# A helical minibinder against a YdcH family protein

The starting design is a 77-residue minibinder that lays two helices against a YdcH family protein from Roseobacteraceae.

Target sequence: MTTMPARLRTGLPSKVAQLRRRRQQLAEQINTELRRPAPCGVALKRLKRQRLRLKDQIAYYSALLANSERSRKPVSAS

Starting binder sequence: PPDNGDDDEDEILLLLAFILALLREIYETIEDILEIVDNGPGDDDAREEIEDYISQIQELVQEIIEVLQEIAEILNN

Modelled complex:
């Protein structure tokens, strides 16, 4: 039966976790900017775009991880 | 359709999908750099931010090289 390549087994979960942390940090950065007396519109636009991209990236990497785990047949523990 | 057969092809397809995600991340990081340049790149904060993005791109390129080496290893197995 197939096994997930070593790069994907360790790299995909780590990438998803990294991207989730960055999304949370971006949400905090957006809130901080909005609370400034004079928020910068250019910075907000960039931060909100980055947050949307992280959402799409997390979805893509999570789907790739789920696809690679499908070939492992997790019904029984390894 | 007939199984095109080998665990190697499935592994290669997954590795290629990972490379495509890394390439998309590079493209988006370049868009962020260009936005900074368009909005006034002259202060130290903008320069540091661009340097951080360039470092991120270098890391993504290195990761792609390593995945390509893994694909080559599978093909030579």
């Amino acid at each position: 039966m197939t096994t997930m390549p070593a790069r994907l087994r360790t790299g995909l979960p780590s990438k998803v976790a990294q991207l989730r942390r960055r999304r949370q940090q971006l949400a905090e950065q957006i809130n901080t900017e909005l609370r400034r007396p004079a928020p910068c519109g250019v910075a907000l636009k960039r931060l909100k775009r980055q947050r949307l991209r992280l959402k799409d990236q997390i979805a893509y990497y999570s789907a790739l991880l789920a696809n690679s785990e499908r070939s492992r047949k997790p019904v029984s523990a390894s | 359709p007939p199984d095109n057969g080998d665990d190697d092809e499935d592994e290669i397809l997954l590795l290629l999908a990972f490379i495509l995600a890394l390439l998309r991340e590079i493209y988006e990081t370049i868009e962020d750099i260009l936005e900074i340049v368009d909005n006034g790149p002259g202060d130290d904060d903008a320069r540091e931010e661009i340097e951080d993005y360039i470092s991120q791109i270098q890391e993504l390129v290195q990761e792609i090289i390593e995945v390509l080496q893994e694909i080559a290893e599978i093909l030579n197995n």

The binder's first helix supplies most of the contacts. Toward one end, its L14, L15, A17, F18 and A21 meet a largely apolar patch formed by target P5, L8, L12, Y60, Y61 and L64. Further along, the interface turns polar, with binder E25, D32 and E35 pairing with target K15, R53 and R49. The second helix reaches target R46 and Q50 at one end and target R7 at the other.

Every structure and effect described here is computed, and none has been confirmed by experiment. Each design is built on the current lead and compared with it.

## The apolar patch and the polar face

The first substitution is L15E, at a leucine that rests against target P5, R7 and L8. It is predicted to weaken binding, and the model no longer places the binder with confidence. Although an arginine is nearby, these are packing contacts, and a carboxylate probably gives up too much hydration in lying against proline and leucine. The starting design remains the lead.

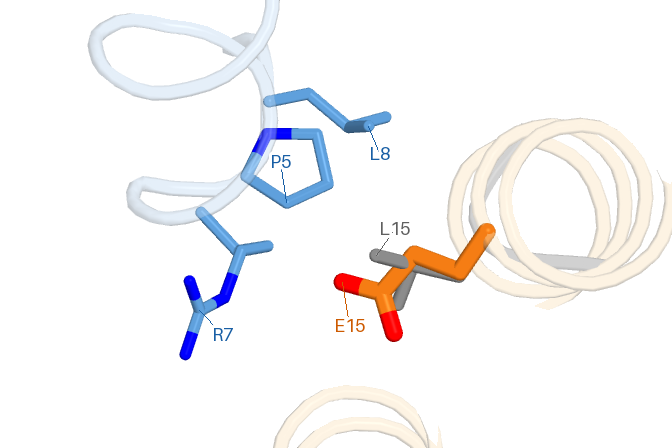
L15E laid onto the earlier design's pose near target P5, R7 and L8, with the old side chain gray, the new one orange and target residues blue. Here and below, any dashes link polar atoms that lie close in one sampled model; the text counts only contacts that most of the models share.

Next comes E25T. The glutamate forms a salt bridge with target K15 and leans on target Q57. Predicted affinity is lower, again without a reliable docked arrangement, so the glutamate stays. Threonine is neutral and shorter, and likely cannot replace the ion pair with the lysine.

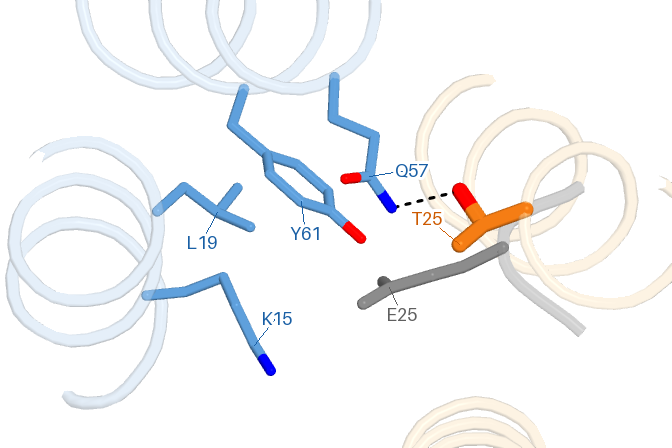
E25T with target K15, L19, Q57 and Y61.

E28Y and V67T arrive together, one on each helix. Binder E28 lies against target R53, shares a backbone hydrogen bond with it and also hydrogen bonds to target Q57, while binder V67 touches target R7. The pair is predicted to be helpful, and this design becomes the current lead. Y28 keeps both interactions with R53 but drops the bond to Q57, and T67 adds a hydrogen bond to R7 while still packing there. An aromatic ring is a good partner for arginine, and threonine offers a hydroxyl in roughly valine's shape, so either could account for the gain.

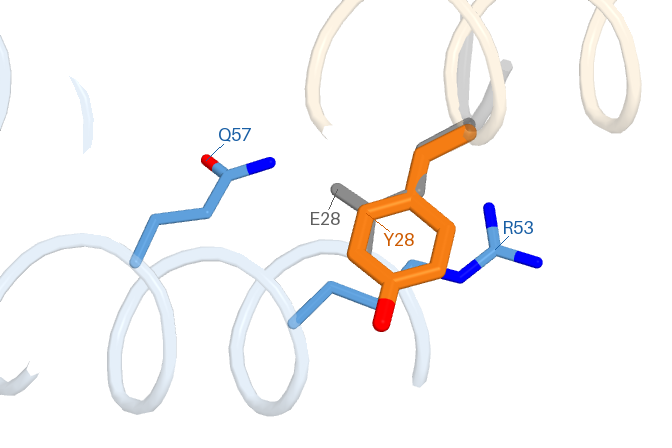
E28Y with target R53 and Q57.

On the second helix, Y53L replaces a tyrosine that hydrogen bonds to target Q50. The change is predicted to be harmless, but with no advantage it is not kept. The leucine makes no lasting contact with the target, which suggests that the original bond contributes little.

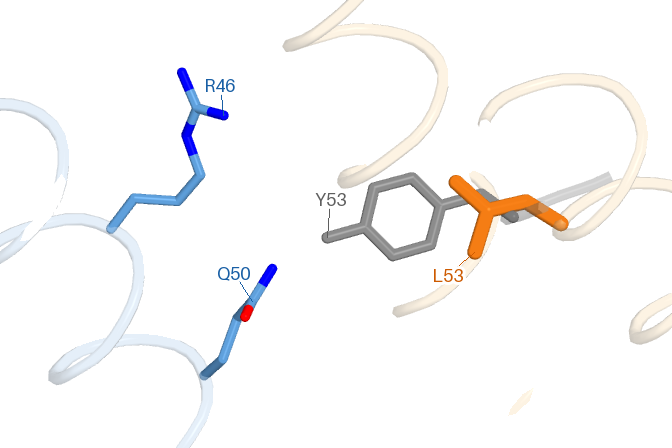
Y53L with target R46 and Q50.

## Around the target's N-terminal segment

The next design combines L14N with E70W. In the current lead, binder L14 sits against target L8, N67 and S68, and binder E70 lies along target R7 and hydrogen bonds to its backbone. The result is expected to be a much weaker binder and is set aside. No convincing complex emerges. Asparagine makes a packing position polar, and tryptophan replaces a carboxylate with a bulky ring; this design cannot tell us which matters more.

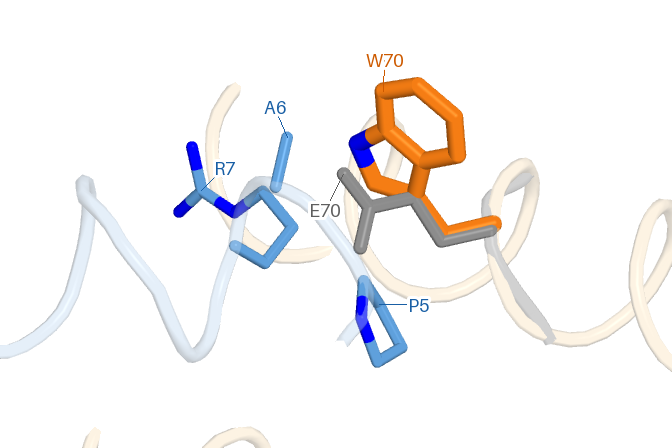
E70W laid onto the earlier design's pose, with target P5, A6 and R7.

L14S and L15I alter neighboring leucines, the first touching target L8, N67 and S68, the second target P5, R7 and L8. Together they are predicted to be very harmful, leaving the binder's position uncertain, and both leucines are retained. Serine removes most of an apolar side chain, while isoleucine keeps the volume but branches closer to the backbone. Either might spoil the fit around target L8.

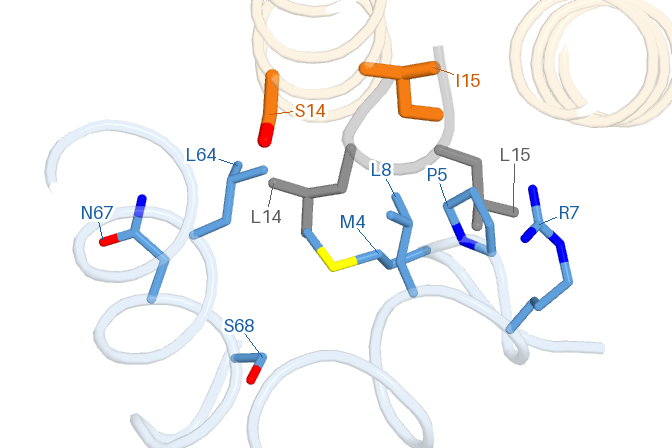
L14S and L15I with target residues including P5, R7, L8, N67 and S68.

E59R and E63Q change two glutamates on the second helix. Binder E59 only grazes target R22, whereas binder E63 forms salt bridges with target R7 and K15. Predicted affinity falls, and the lead is unchanged. Neither new residue holds a steady contact, and the apolar patch shifts: binder F18 gains target L8 and loses target L12, while binder L14 loses L8. The missing salt bridges are a plausible cause, though the added positive charge near a basic surface may also count.

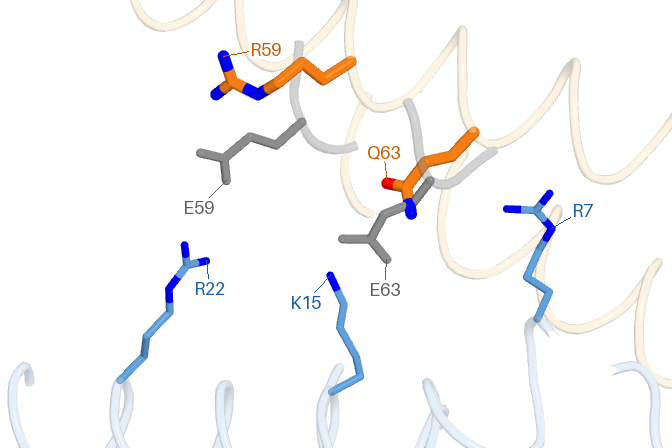
E63Q and E59R with target R7, K15 and R22.

E70M then changes, by itself, the glutamate that packs along target R7 and bonds to its backbone. This is predicted to weaken binding greatly, with no dependable pose, and is not carried forward. Methionine is long and flexible enough to pack, but it is uncharged and a poor hydrogen bond acceptor, so the carboxylate seems to be what matters. Losing it could also have been enough to explain the L14N and E70W result, leaving the effect of L14N unknown.

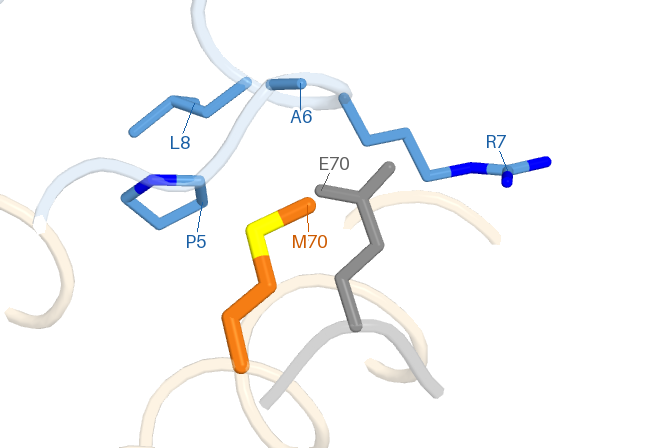
E70M with target P5, A6, R7 and L8.

## The tyrosine pair and the acidic flanks

A21G removes the methyl group that the binder presents to target Y60 and Y61. Predicted affinity is much higher, and this design takes over as the current lead. G21 now makes a backbone hydrogen bond to Y61. Elsewhere, binder F18 gains target L8 and loses target R7, binder L14 loses L8, and binder E63 gives up its salt bridge to R7. Glycine usually costs a helix some stability, but here the missing side chain probably lets the tyrosine approach the main chain.

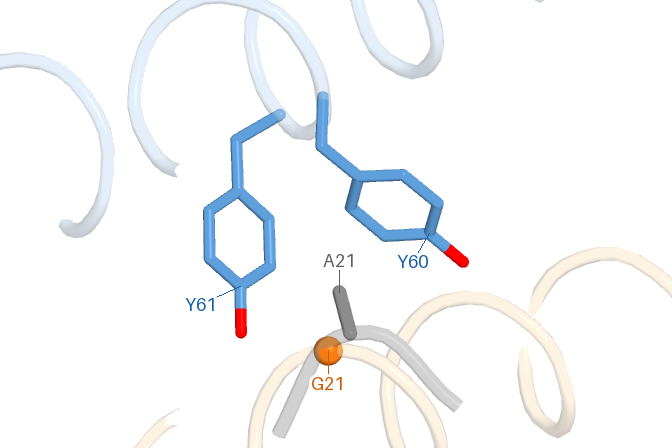
A21G with target Y60 and Y61.

One turn away, A17L enlarges an alanine that touches target L64 and shares a backbone hydrogen bond with target Y60. Binding is predicted to be essentially unchanged, so alanine stays. Leucine preserves both contacts and adds none, suggesting that there is room here but no pocket to reward filling it.

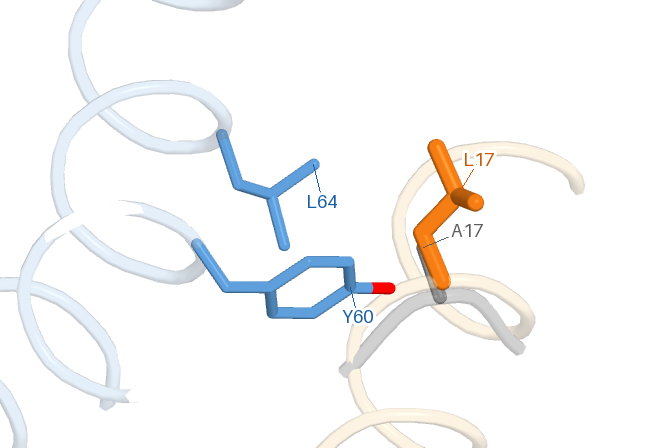
A17L with target Y60 and L64.

D38E lengthens an acidic residue at the far end of the first helix, where the aspartate has no regular partner on the target. The substitution is predicted to be harmless and is not adopted. Glutamate finds no partner either, as one might expect from the same charge outside the interface. Binder D32 stops packing against target Q50, with no evident cost.

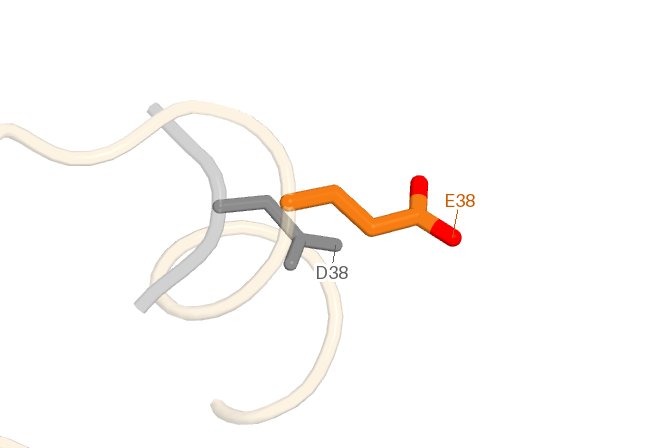
D38E, with no target residue close enough to be drawn.

E63K reverses the charge of a glutamate whose salt bridge in the current lead is to target K15. This design is expected to be a weaker binder, and E63 is retained. The lysine makes no stable contact, and the packing of binder D32 on target Q50 also lapses. Together with the earlier design containing E63Q, this points to a need for negative charge here, although lysine may additionally be repelled by target K15 and R7.

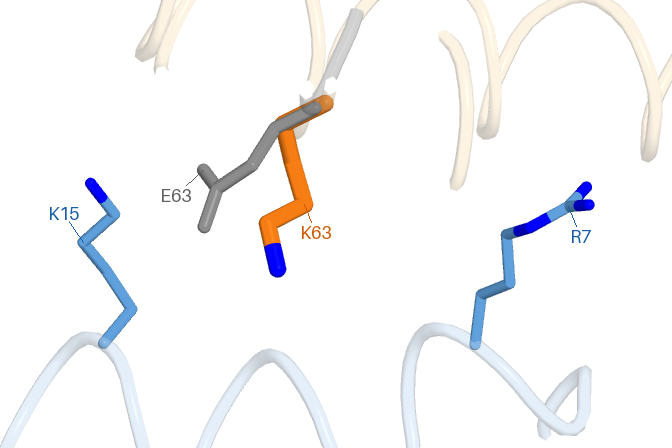
E63K with target R7 and K15.

A17V and F18I put two β-branched residues side by side. Binder A17 contacts target Y60 and L64, and binder F18 packs among target L8, L12 and Y61. The combination is predicted to be severely harmful, gives no trustworthy complex and is dropped. Since position 17 accepts leucine, suspicion falls on the loss of the broad phenyl ring. Valine is shaped differently and suits a helix less well, however, so it may share the responsibility.

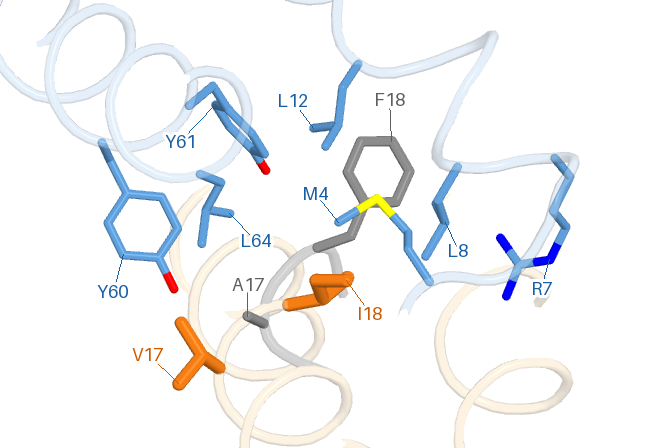
F18I and A17V with target residues including L8, L12, Y60, Y61 and L64.

G21I places a branched side chain where the binder's backbone hydrogen bonds to target Y61. Predicted affinity drops sharply, the docking becomes uncertain, and glycine is kept. With glycine ahead of alanine and far ahead of isoleucine, the simplest reading is steric: the target's tyrosines leave very little space at this position.

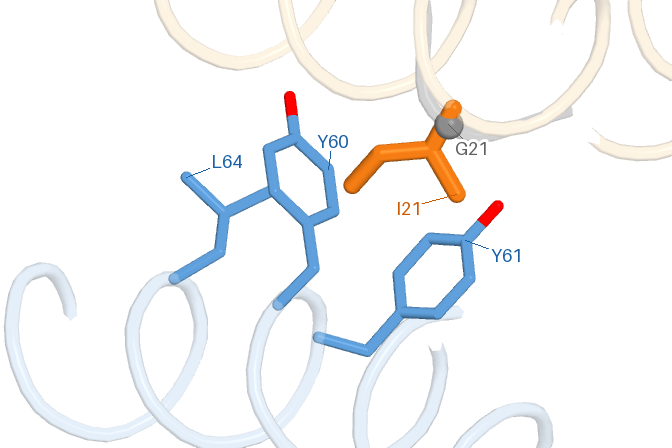
G21I laid onto the earlier design's pose, with target Y60, Y61 and L64.

## The two ends of the first helix

Near the start of the helix, E11L replaces a glutamate that rests on target P5 without forming a salt bridge. It is predicted to strengthen binding, and the design becomes the current lead. L11 packs against target T2 as well as P5. Binder L14 picks up target L8 and N67, and binder L15 picks up target R7, while binder F18 loses L8 and binder D32 loses its packing on target Q50. Leucine probably suits the proline ring better than a charged group does, extending the apolar patch along the target's N-terminal loop.

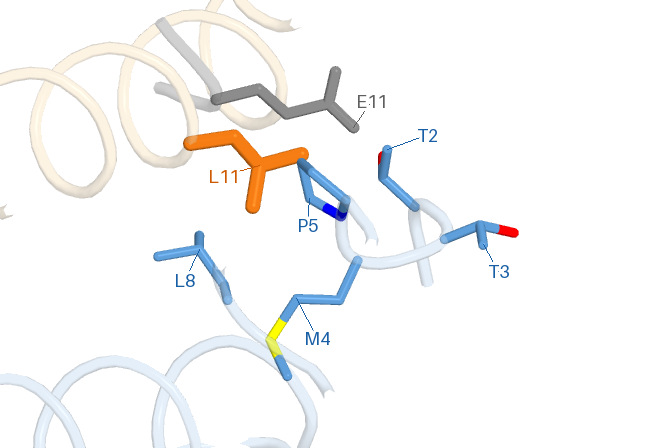
E11L with target T2, T3, M4, P5 and L8.

E9R reverses a nearby charge, at a glutamate with no consistent target contact. Predicted affinity is about the same, and the lead stands. The arginine also stays clear of the target, which likely explains the indifference. Further away, binder Y28 gains packing on target Q57 and binder Y53 loses its hydrogen bond to target Q50.

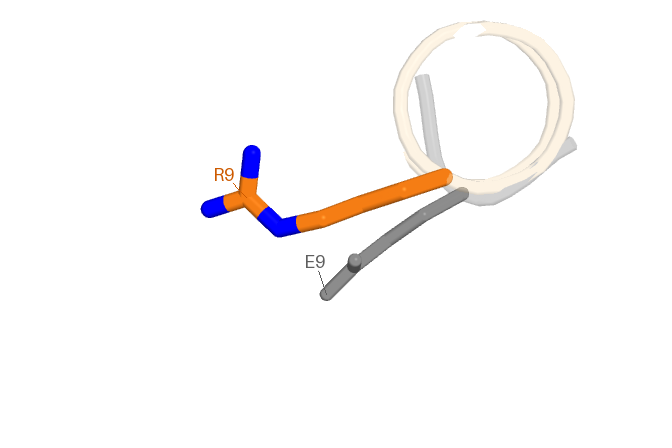
E9R, with no target residue close enough to be drawn.

At the other end of the helix, E35L replaces the glutamate that pairs with target R49. The effect on binding is predicted to be neutral, and the substitution is not taken up. L35 packs against target R46 instead, as does binder I36, and binder G21 gains a backbone hydrogen bond to target Q57. The new contacts may offset the lost salt bridge, or that peripheral ion pair may be worth little to begin with.

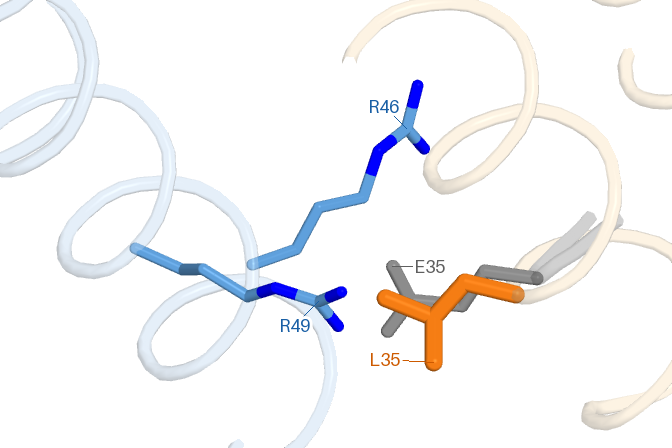
E35L with target R46 and R49.

## The assembled interface

The best design overall carries E11L, A21G, E28Y and V67T. Its complex is modelled with confidence, and it is expected to be a much stronger binder than the starting design.

Final binder sequence: PPDNGDDDEDLILLLLAFILGLLREIYYTIEDILEIVDNGPGDDDAREEIEDYISQIQELVQEIIETLQEIAEILNN

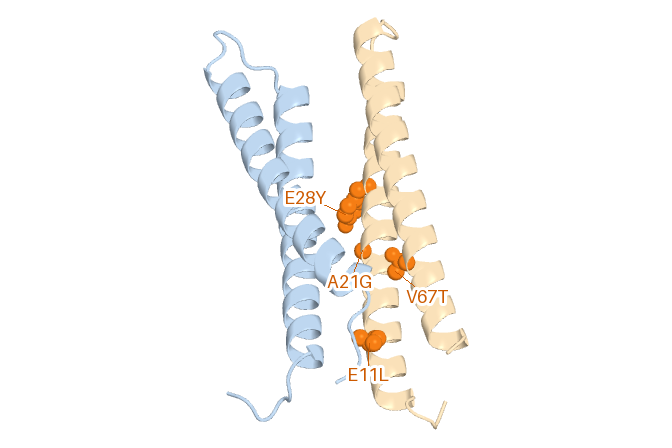
The whole final complex, with the target pale blue, the binder pale orange and the side chains that differ from the start as orange spheres.

The predictions favor an apolar strip on the binder's first helix, with L11, L14, L15 and F18 covering target P5, L8, L12 and their neighbors. The evidence is direct for leucine over glutamate at positions 11 and 15, whereas L14 and F18 are changed only in pairs. Beside target Y61, binder position 21 does best as glycine, while position 17 accepts alanine or leucine.

Around that strip, the predictions favor glutamates at binder positions 25 and 63, facing target K15, and at 70, against the backbone of target R7. Binder Y28 on target R53 and binder T67 on target R7 are favored as a pair. Binder positions 9, 35, 38 and 53 tolerate the one substitution tried at each. The changes predicted to be worth avoiding are bulk at position 21, negative charge at 15, and removal or reversal of the charge at 25, 63 or 70.